# Antibody Fv mutations against ribosomal protein uS17

The target is small ribosomal subunit protein uS17 from Chloroflexota.

Target sequence: MDRKKTRRIGKVISDTPEKTIIVGVSWSQKDRLYKKSTRRLTKLVAHDPKEEAKVGDSVVVEFSKPISKTKKWKLVEVIA

Starting Fv, numbered sequentially along each chain: VH: QVQLQESGPGLVKPSQTLSLTCSFSGFSLNEEDMEVGWIRQPSGKGLEWLAYINNEDEKYYNPSLKSRLTISKDTSKNQVSLKITSVTAADTAVYFCARSHGLRFDYWGQGTLVTVSS VL: DIQMTQSTSSLSASVGDRVTITCRASQRINGLLAWYQQKPGKAVKLLIYYASNLQSGVPSRFSGSGSGTDYTLTISSLQQEDFATYFCQQHLNEPGTFGQGTKLEIK

The two are predicted to dock like this:
């Protein structure tokens, strides 16, 4: 029962795998020395069992601390 | 139309267990990605998230209170219950239930006041 | 736990004013932030979700913005019905913590 969820907003960059999306999550890393932000992209693999998301969609994905060995993100919502 | 309503004892003595029920209509916890949660507000203070339960019976608790909280559901009755054990005056608050969808509480009940007093 | 700070506990403004309420997170929250309106004796109302998305049925004078740790709620032309207390909430991690609230008073 000791579960903790974390969430990310990103864009779908691939929906080719069956019931699976690849989500790009953009984030900024501020370089304190140069006082500029550097943009980074992390790719997340998320389960989309109803195949609701398409390439280009903004989505929210969620990761739970696993009860099992499987560590997968899952689609929560396609953002309109 | 989505509605939620809290019911509770009004007054609870210290060290006893506080039991709350949320009755709702206009949606079902059988629906995927639907969750119901509990939030409280002590008088003159901010909101504190307590717990929520989803359609798959997964339960999530505020870590600072986890040892005293139990959330449960009865999907056939459209009800979610919360128990808080070993109450003190610090548990005096207005208790709200709310529907969570997409990481937000989009519909709230009116709240029910619970006072912990001798 | 992620702390949410609303630095202003109380604001006064007149009908027709543009009002901005701020919220700061103790760490980056990736836009996973909601805004709520609370009036005495009434159910809390969701206004904004995912930092900038307007909830259905909420007047368009409400808008949200921000990124990283700093977020704002804006009311572009304050109406009589808008005096209330406003709370932000982060949805990045459990517990989904709330700011302490900003009370908006008219006059």
């Amino acid at each position: 029962m000791d579960r903790k969820k974390t969430r990310r907003i990103g864009k779908v960059i691939s929906d080719t795998p069956e019931k699976t999306i690849i989500v790009g999550v953009s984030w900024s890393q501020k370089d304190r020395l140069y006082k500029k932000s550097t943009r980074r992209l992390t790719k997340l693999v998320a389960h989309d069992p109803k195949e609701e998301a398409k390439v280009g969609d903004s989505v929210v994905v969620e990761f739970s601390k696993p009860i099992s060995k499987t560590k997968k993100w899952k689609l929560v919502e396609v953002i309109a | 139309q989505v509605q939620l309503q809290e019911s509770g004892p009004g007054l609870v003595k210290p060290s006893q267990t506080l039991s709350l029920t949320c009755s709702f209509s206009g949606f079902s916890l059988n629906e995927e990605d639907m969750e119901v949660g509990w939030i409280r507000q002590p008088s003159g203070k901010g909101l504190e998230w307590l717990a929520y339960i989803n359609n798959e019976d997964e339960k999530y608790y505020n870590p600072s209170l986890k040892s005293r909280l139990t959330i449960s559901k009865d999907t056939s009755k459209n009800q979610v219950s919360l128990k808080i054990t070993s109450v003190t005056a610090a548990d005096t608050a207005v208790y709200f239930c709310a529907r969570s969808h997409g990481l937000r509480f989009d519909y709230w009940g009116q709240g029910t006041l619970v006072t912990v007093s001798s | 736990d992620i702390q949410m700070t609303q630095s202003t506990s109380s604001l006064s403004a007149s009908v027709g004013d543009r009002v901005t309420i701020t919220c700061r997170a103790s760490q980056r929250i990736n836009g996973l932030l909601a805004w709520y309106q609370q009036k005495p004796g009434k159910a809390v109302k969701l206004l904004i979700y995912y930092a900038s998305n307007l909830q259905s049925g909420v007047p368009s004078r409400f808008s949200g913005s921000g990124s990283g740790t700093d977020y704002t709620l804006t009311i572009s032309s304050l109406q009589q019905e808008d005096f209330a207390t406003y709370f932000c909430q982060q949805h990045l991690n459990e517990p989904g913590t709330f700011g302490q609230g900003t009370k908006l008073e008219i006059k």

All structures and outcomes here are a model's predictions, plausible but untested by experiment.

## Light chain: Y to I at position 50

This CDR-L2 mutation is predicted to reduce binding relative to the starting design. Light Y50 lies against target I9, V60, E77 and I79 and hydrogen bonds to E77. Isoleucine gives up both the broad ring and the hydroxyl, which may account for the loss, though the candidate cannot be placed reliably on the target. The starting design remains the current lead.

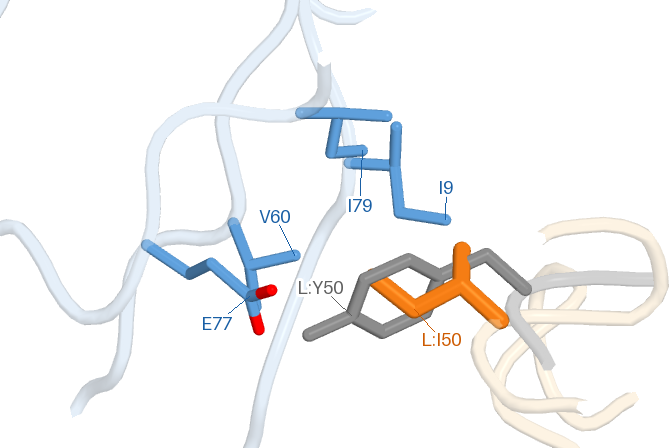
Light Y to I at position 50, with the old side chain gray, the new one orange, and target I9, V60, E77 and I79 blue. Dashes in these pictures mark polar contacts in a single prediction; the description keeps to bonds found in a majority of the models.

## Heavy chain: E to G at position 58

Built from the current lead, this CDR-H2 candidate is the weaker binder in the model. Heavy E58 only grazes target R3 and K5, and the glycine version has no dependable pose, so contacts explain little. A negative charge near these basic residues may help even without a salt bridge.

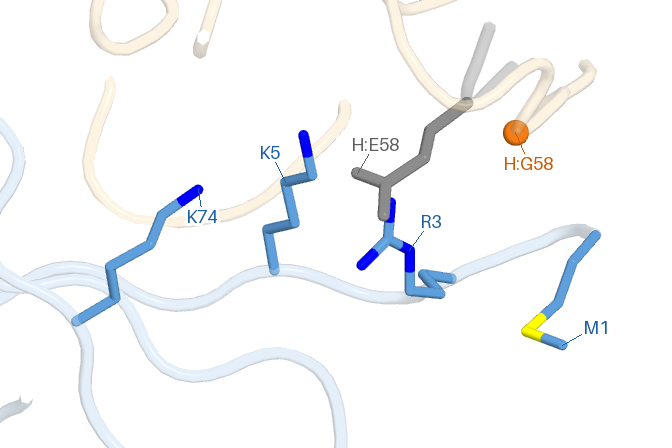
Heavy E to G at position 58, near target M1, R3, K5 and K74.

## Heavy chain: E to Y at position 58

With tyrosine here, the Fv is expected to underperform the current lead, and its placement is uncertain. A tiny and a large neutral replacement both fare worse, which suggests that the charge near target R3 and K5 matters more than size. Heavy E58 stays.

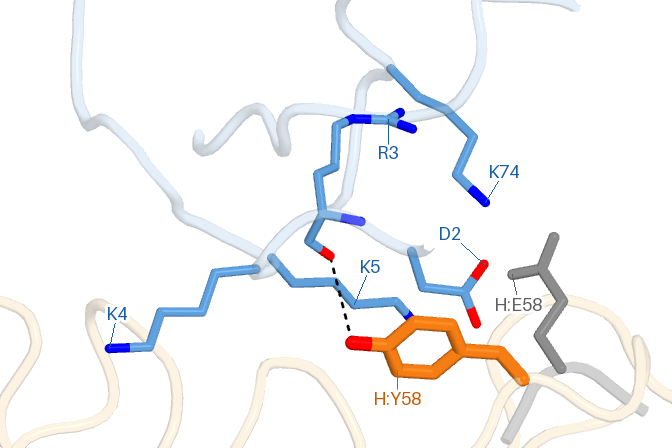
Heavy E to Y at position 58, near target R3, K4, K5 and K74.

## Light chain: Y to R at position 50

Set against the current lead, this candidate is predicted to bind more weakly. Arginine could in principle pair with target E77, but no trustworthy pose emerges to support that. A likely cost is putting a charge where the tyrosine ring covers the hydrophobic target residues I9, V60 and I79.

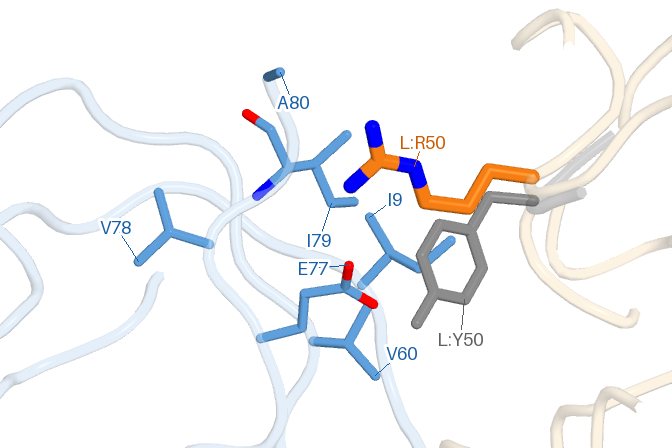
Light Y to R at position 50, with the candidate laid onto the earlier design's pose beside target I9, V60, E77 and I79.

## Light chain: N to Q at position 30

This CDR-L1 mutation does essentially nothing to predicted binding. Light N30 hydrogen bonds to the backbone of target I9, whereas glutamine, one carbon longer, only brushes target R8, I9 and V25. That bond appears to be dispensable in this design, but with nothing gained, the current lead keeps asparagine.

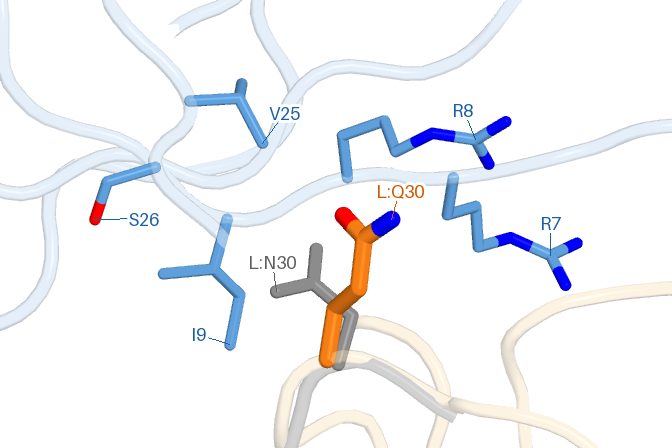
Light N to Q at position 30, near target R8, I9 and V25.

## Heavy chain: R to V at position 104

Made from the current lead, this CDR-H3 candidate is computed to be the weaker binder. Heavy R104 forms a salt bridge with target E77, which a short, uncharged valine cannot do. Losing that pair is the probable cause, although the candidate's own pose is unresolved.

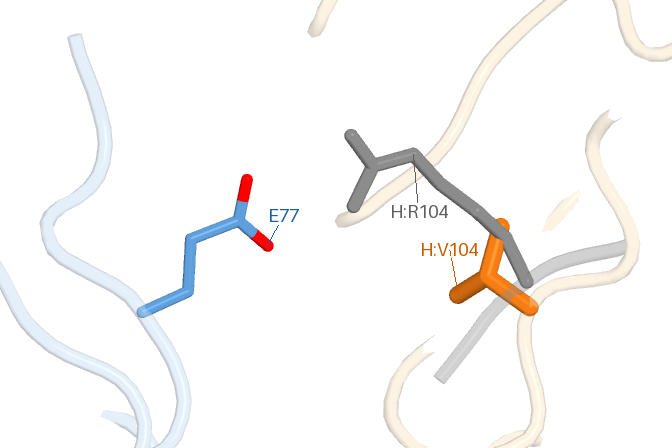
Heavy R to V at position 104, with the candidate laid onto the earlier design's pose beside target E77.

## Heavy chain: L to W at position 103

With tryptophan at this CDR-H3 position, predicted binding falls short of the current lead. Heavy L103 rests against target R7, whose long side chain offers some nonpolar surface despite its charge. The much larger indole may not fit there, but without a reliable pose this remains an inference.

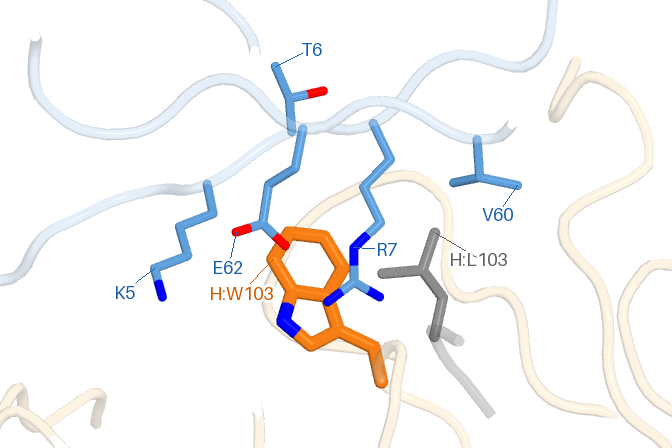
Heavy L to W at position 103, near target R7, V60 and E62.

## Light chain: Y to L at position 50

Side by side, this candidate and the current lead are predicted to bind about equally. The pose, however, is different. Instead of tyrosine's contacts with target I9, V60, E77 and I79, leucine touches target I9, G10 and K11, and its backbone hydrogen bonds to K11. The tie therefore does not show that leucine can do tyrosine's job in the original arrangement. Light Y50 is retained.

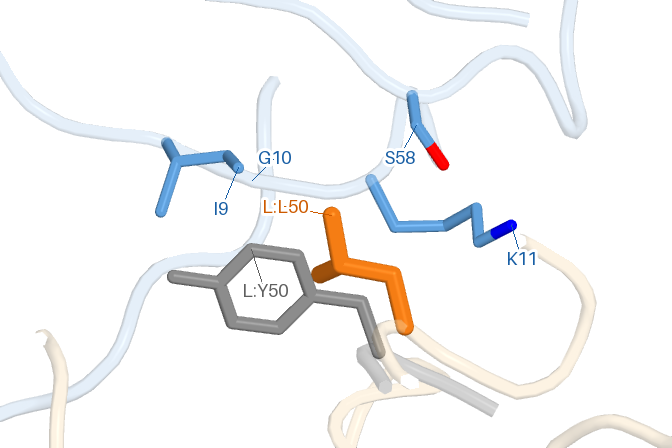
Light Y to L at position 50, with the old binder laid onto the new pose beside target I9, G10, K11 and S58.

## Light chain: L to Y at position 92

The predicted effect of this CDR-L3 mutation is to improve binding over the current lead. Light L92 engages the target through its main chain, hydrogen bonding to T6 and to the backbone of R7. Tyrosine preserves those bonds while also lying against target R8 and hydrogen bonding to it. Nearby, light N30 gains packing against target I9.

The benefit plausibly comes from putting an underused side chain to work, since tyrosine offers arginine both a flat ring and a polar partner. This candidate becomes the current lead.

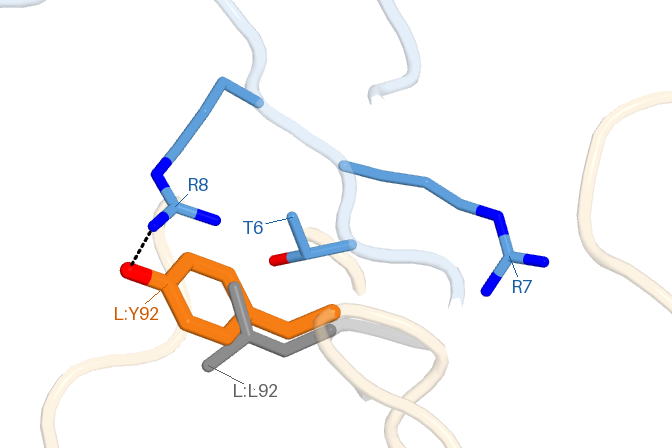
Light L to Y at position 92, near target T6, R7 and R8.

## Heavy chain: L to I at position 103

Built on the lead carrying light Y92, this candidate is by far the stronger binder in the model. Leucine and isoleucine both sit against target R7, so the contacts do not explain so large a gain. Isoleucine is the same size but branches closer to the backbone, which might improve the fit or steady CDR-H3. Together with the tryptophan result, this points to shape over bulk. Heavy I103 is carried forward.

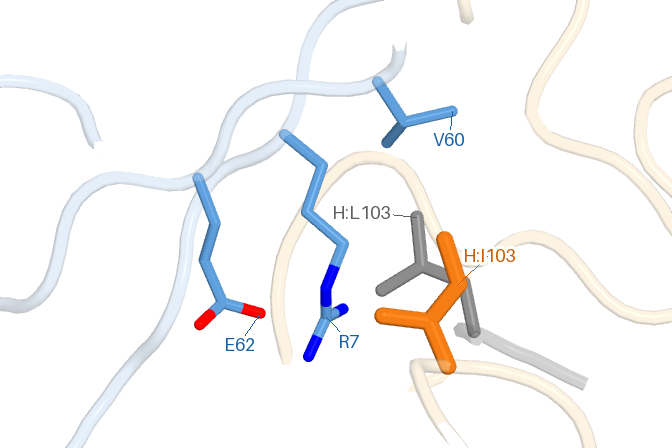
Heavy L to I at position 103, near target R7, V60 and E62.

## Heavy chain: G to K at position 102

With lysine at this CDR-H3 position, the Fv is predicted to outperform the current lead. Heavy G102 scarcely reaches target V76. Lysine lies along target V76 and E77 and hydrogen bonds to the V76 backbone, a role suited to a long hydrocarbon stem with a polar tip.

Light Y50 stops packing against target E77, but the new contacts seem to outweigh that loss. Heavy K102 joins heavy I103 and light Y92 in the current lead.

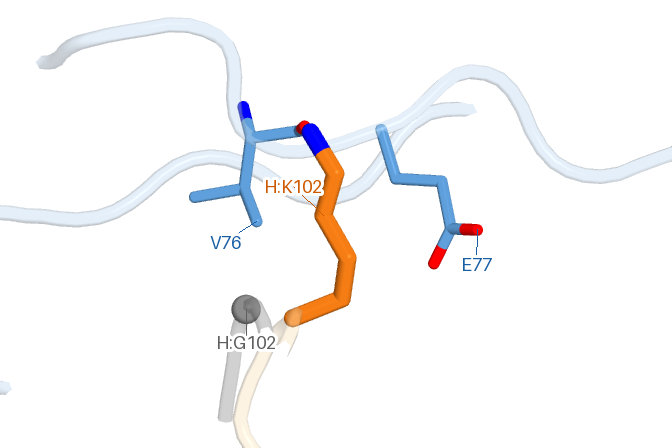
Heavy G to K at position 102, near target V76 and E77.

## Light chain: N to R at position 30

Compared with the current lead, this candidate is expected to bind far more weakly. Light N30 rests on target I9 and hydrogen bonds to its backbone. Arginine bonds instead to the backbone of target S26 and brings its positive charge close to target R8, while light Y50 loses its packing on target I9.

Glutamine gives up the I9 bond without a penalty in the starting design, so charge repulsion and disturbed packing are the likelier causes here. Light N30 stays.

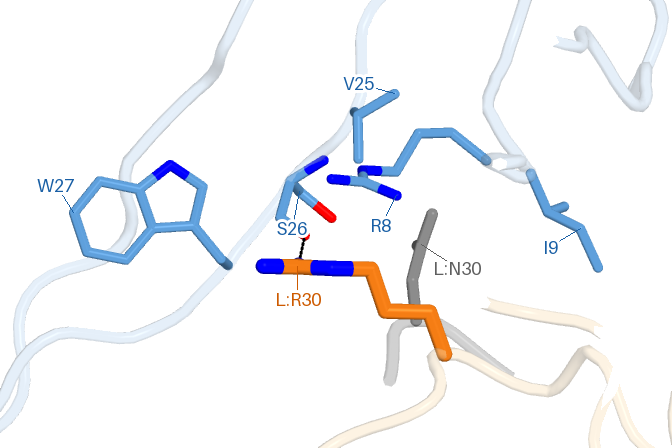
Light N to R at position 30, near target R8, I9 and S26.

## Light chain: L to F at position 32

This CDR-L1 mutation sharply reduces predicted binding relative to the current lead. Light L32 nestles against target R7, R8 and I9. Phenylalanine keeps these contacts and reaches target V60, and heavy D33 gains a salt bridge with target K74.

The losses lie elsewhere. Heavy K102 and light N30 lose their hydrogen bonds to the backbones of target V76 and I9, respectively, and heavy I103 loses the contact it has with V76 in the current lead. The larger ring may nudge both chains out of position, so a mutation needs to be judged across the whole interface. Light L32 is kept.

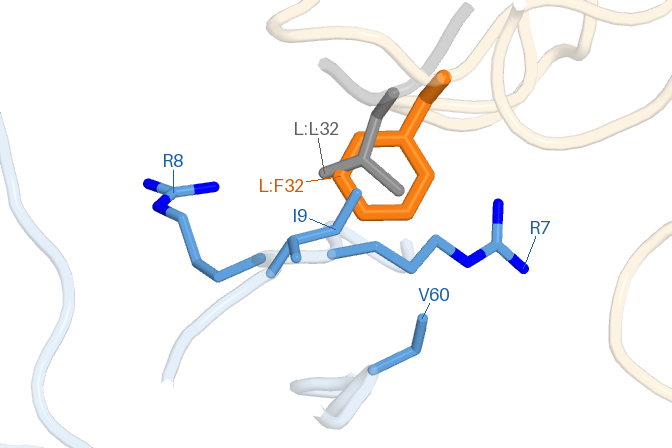
Light L to F at position 32, near target R7, R8, I9 and V60.

## Light chain: R to T at position 28

Derived from the current lead, this CDR-L1 candidate is modelled as neither stronger nor weaker. Light R28 touches target S28 and hydrogen bonds to its backbone, whereas threonine makes no lasting contact. The arginine's interaction may be worth little because holding a flexible side chain still has its own cost. The mutation is not adopted.

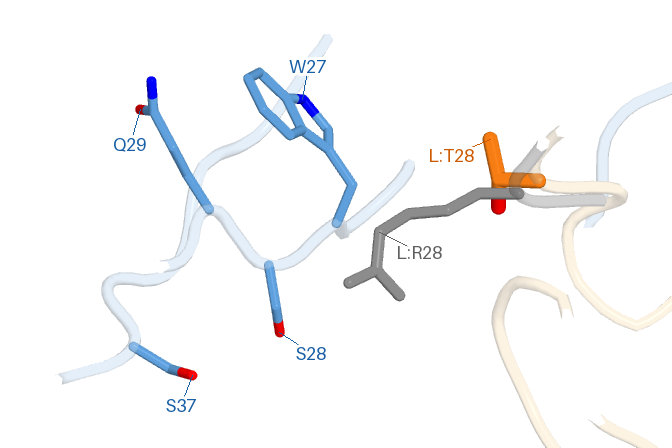
Light R to T at position 28, near target W27, S28, Q29 and S37.

## Light chain: N to Q at position 93

With glutamine at this CDR-L3 position, the Fv matches the current lead in predicted binding. Both amide side chains lean on target T6, and the extra length brings no new interaction. Light N93 remains.

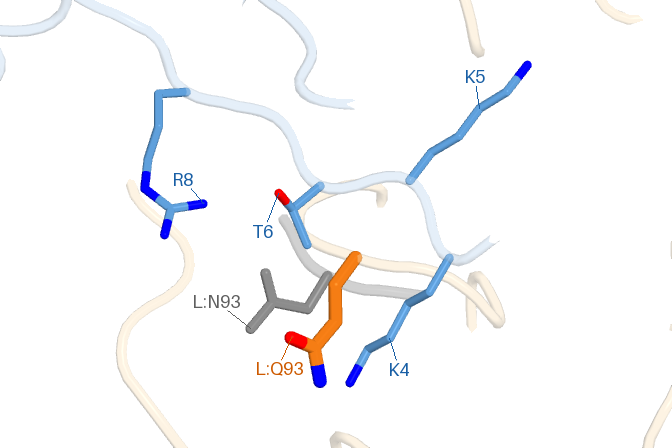
Light N to Q at position 93, near target K4, K5, T6 and R8.

## The resulting design

The best design combines L to Y at light position 92, L to I at heavy position 103 and G to K at heavy position 102. It is predicted to bind far better than the starting Fv, with moderate confidence in the modelled interface.

Final Fv: VH: QVQLQESGPGLVKPSQTLSLTCSFSGFSLNEEDMEVGWIRQPSGKGLEWLAYINNEDEKYYNPSLKSRLTISKDTSKNQVSLKITSVTAADTAVYFCARSHKIRFDYWGQGTLVTVSS VL: DIQMTQSTSSLSASVGDRVTITCRASQRINGLLAWYQQKPGKAVKLLIYYASNLQSGVPSRFSGSGSGTDYTLTISSLQQEDFATYFCQQHYNEPGTFGQGTKLEIK

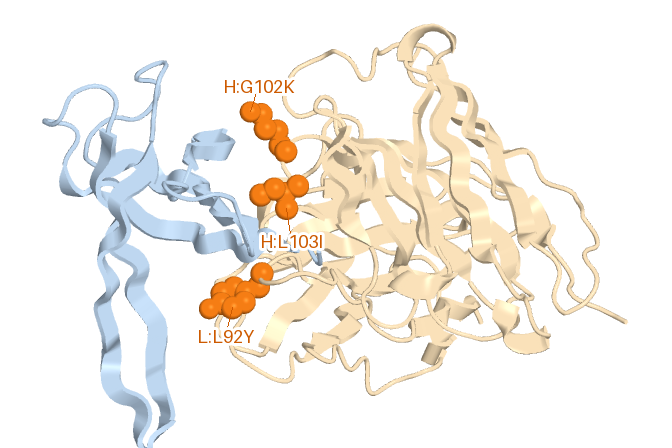
The whole final complex, with the target pale blue, the binder pale orange and the side chains that differ from the start as orange spheres.

## What this target wants from a binder

The predictions favor a close fit along the target strand from K4 to I9. Light H91, Y92 and E94 hold it with main-chain hydrogen bonds. Around them, the preferred side chains are tyrosine at light 92 for target R8, isoleucine at heavy 103 for target R7, a compact leucine at light 32 and a neutral amide at light 30.

They also favor matched charges. Heavy E35, heavy E32 and light E94 pair with target K5, K50 and R7, respectively, while heavy K66 and R104 pair with target D2 and E77. An acid is preferred at heavy 58, and lysine at heavy 102 reaches the backbone of target V76. Tyrosines supply broad packing, with light Y50 over target I9, V60 and I79, and heavy Y60 along target R3 to K5.

Light 28 and 93 tolerate the replacements tried. The changes to avoid, on these predictions, are large aromatics at light 32 or heavy 103, a positive charge at light 30 beside target R8, isoleucine or arginine at light 50, and removal of the charge at heavy 58 or 104.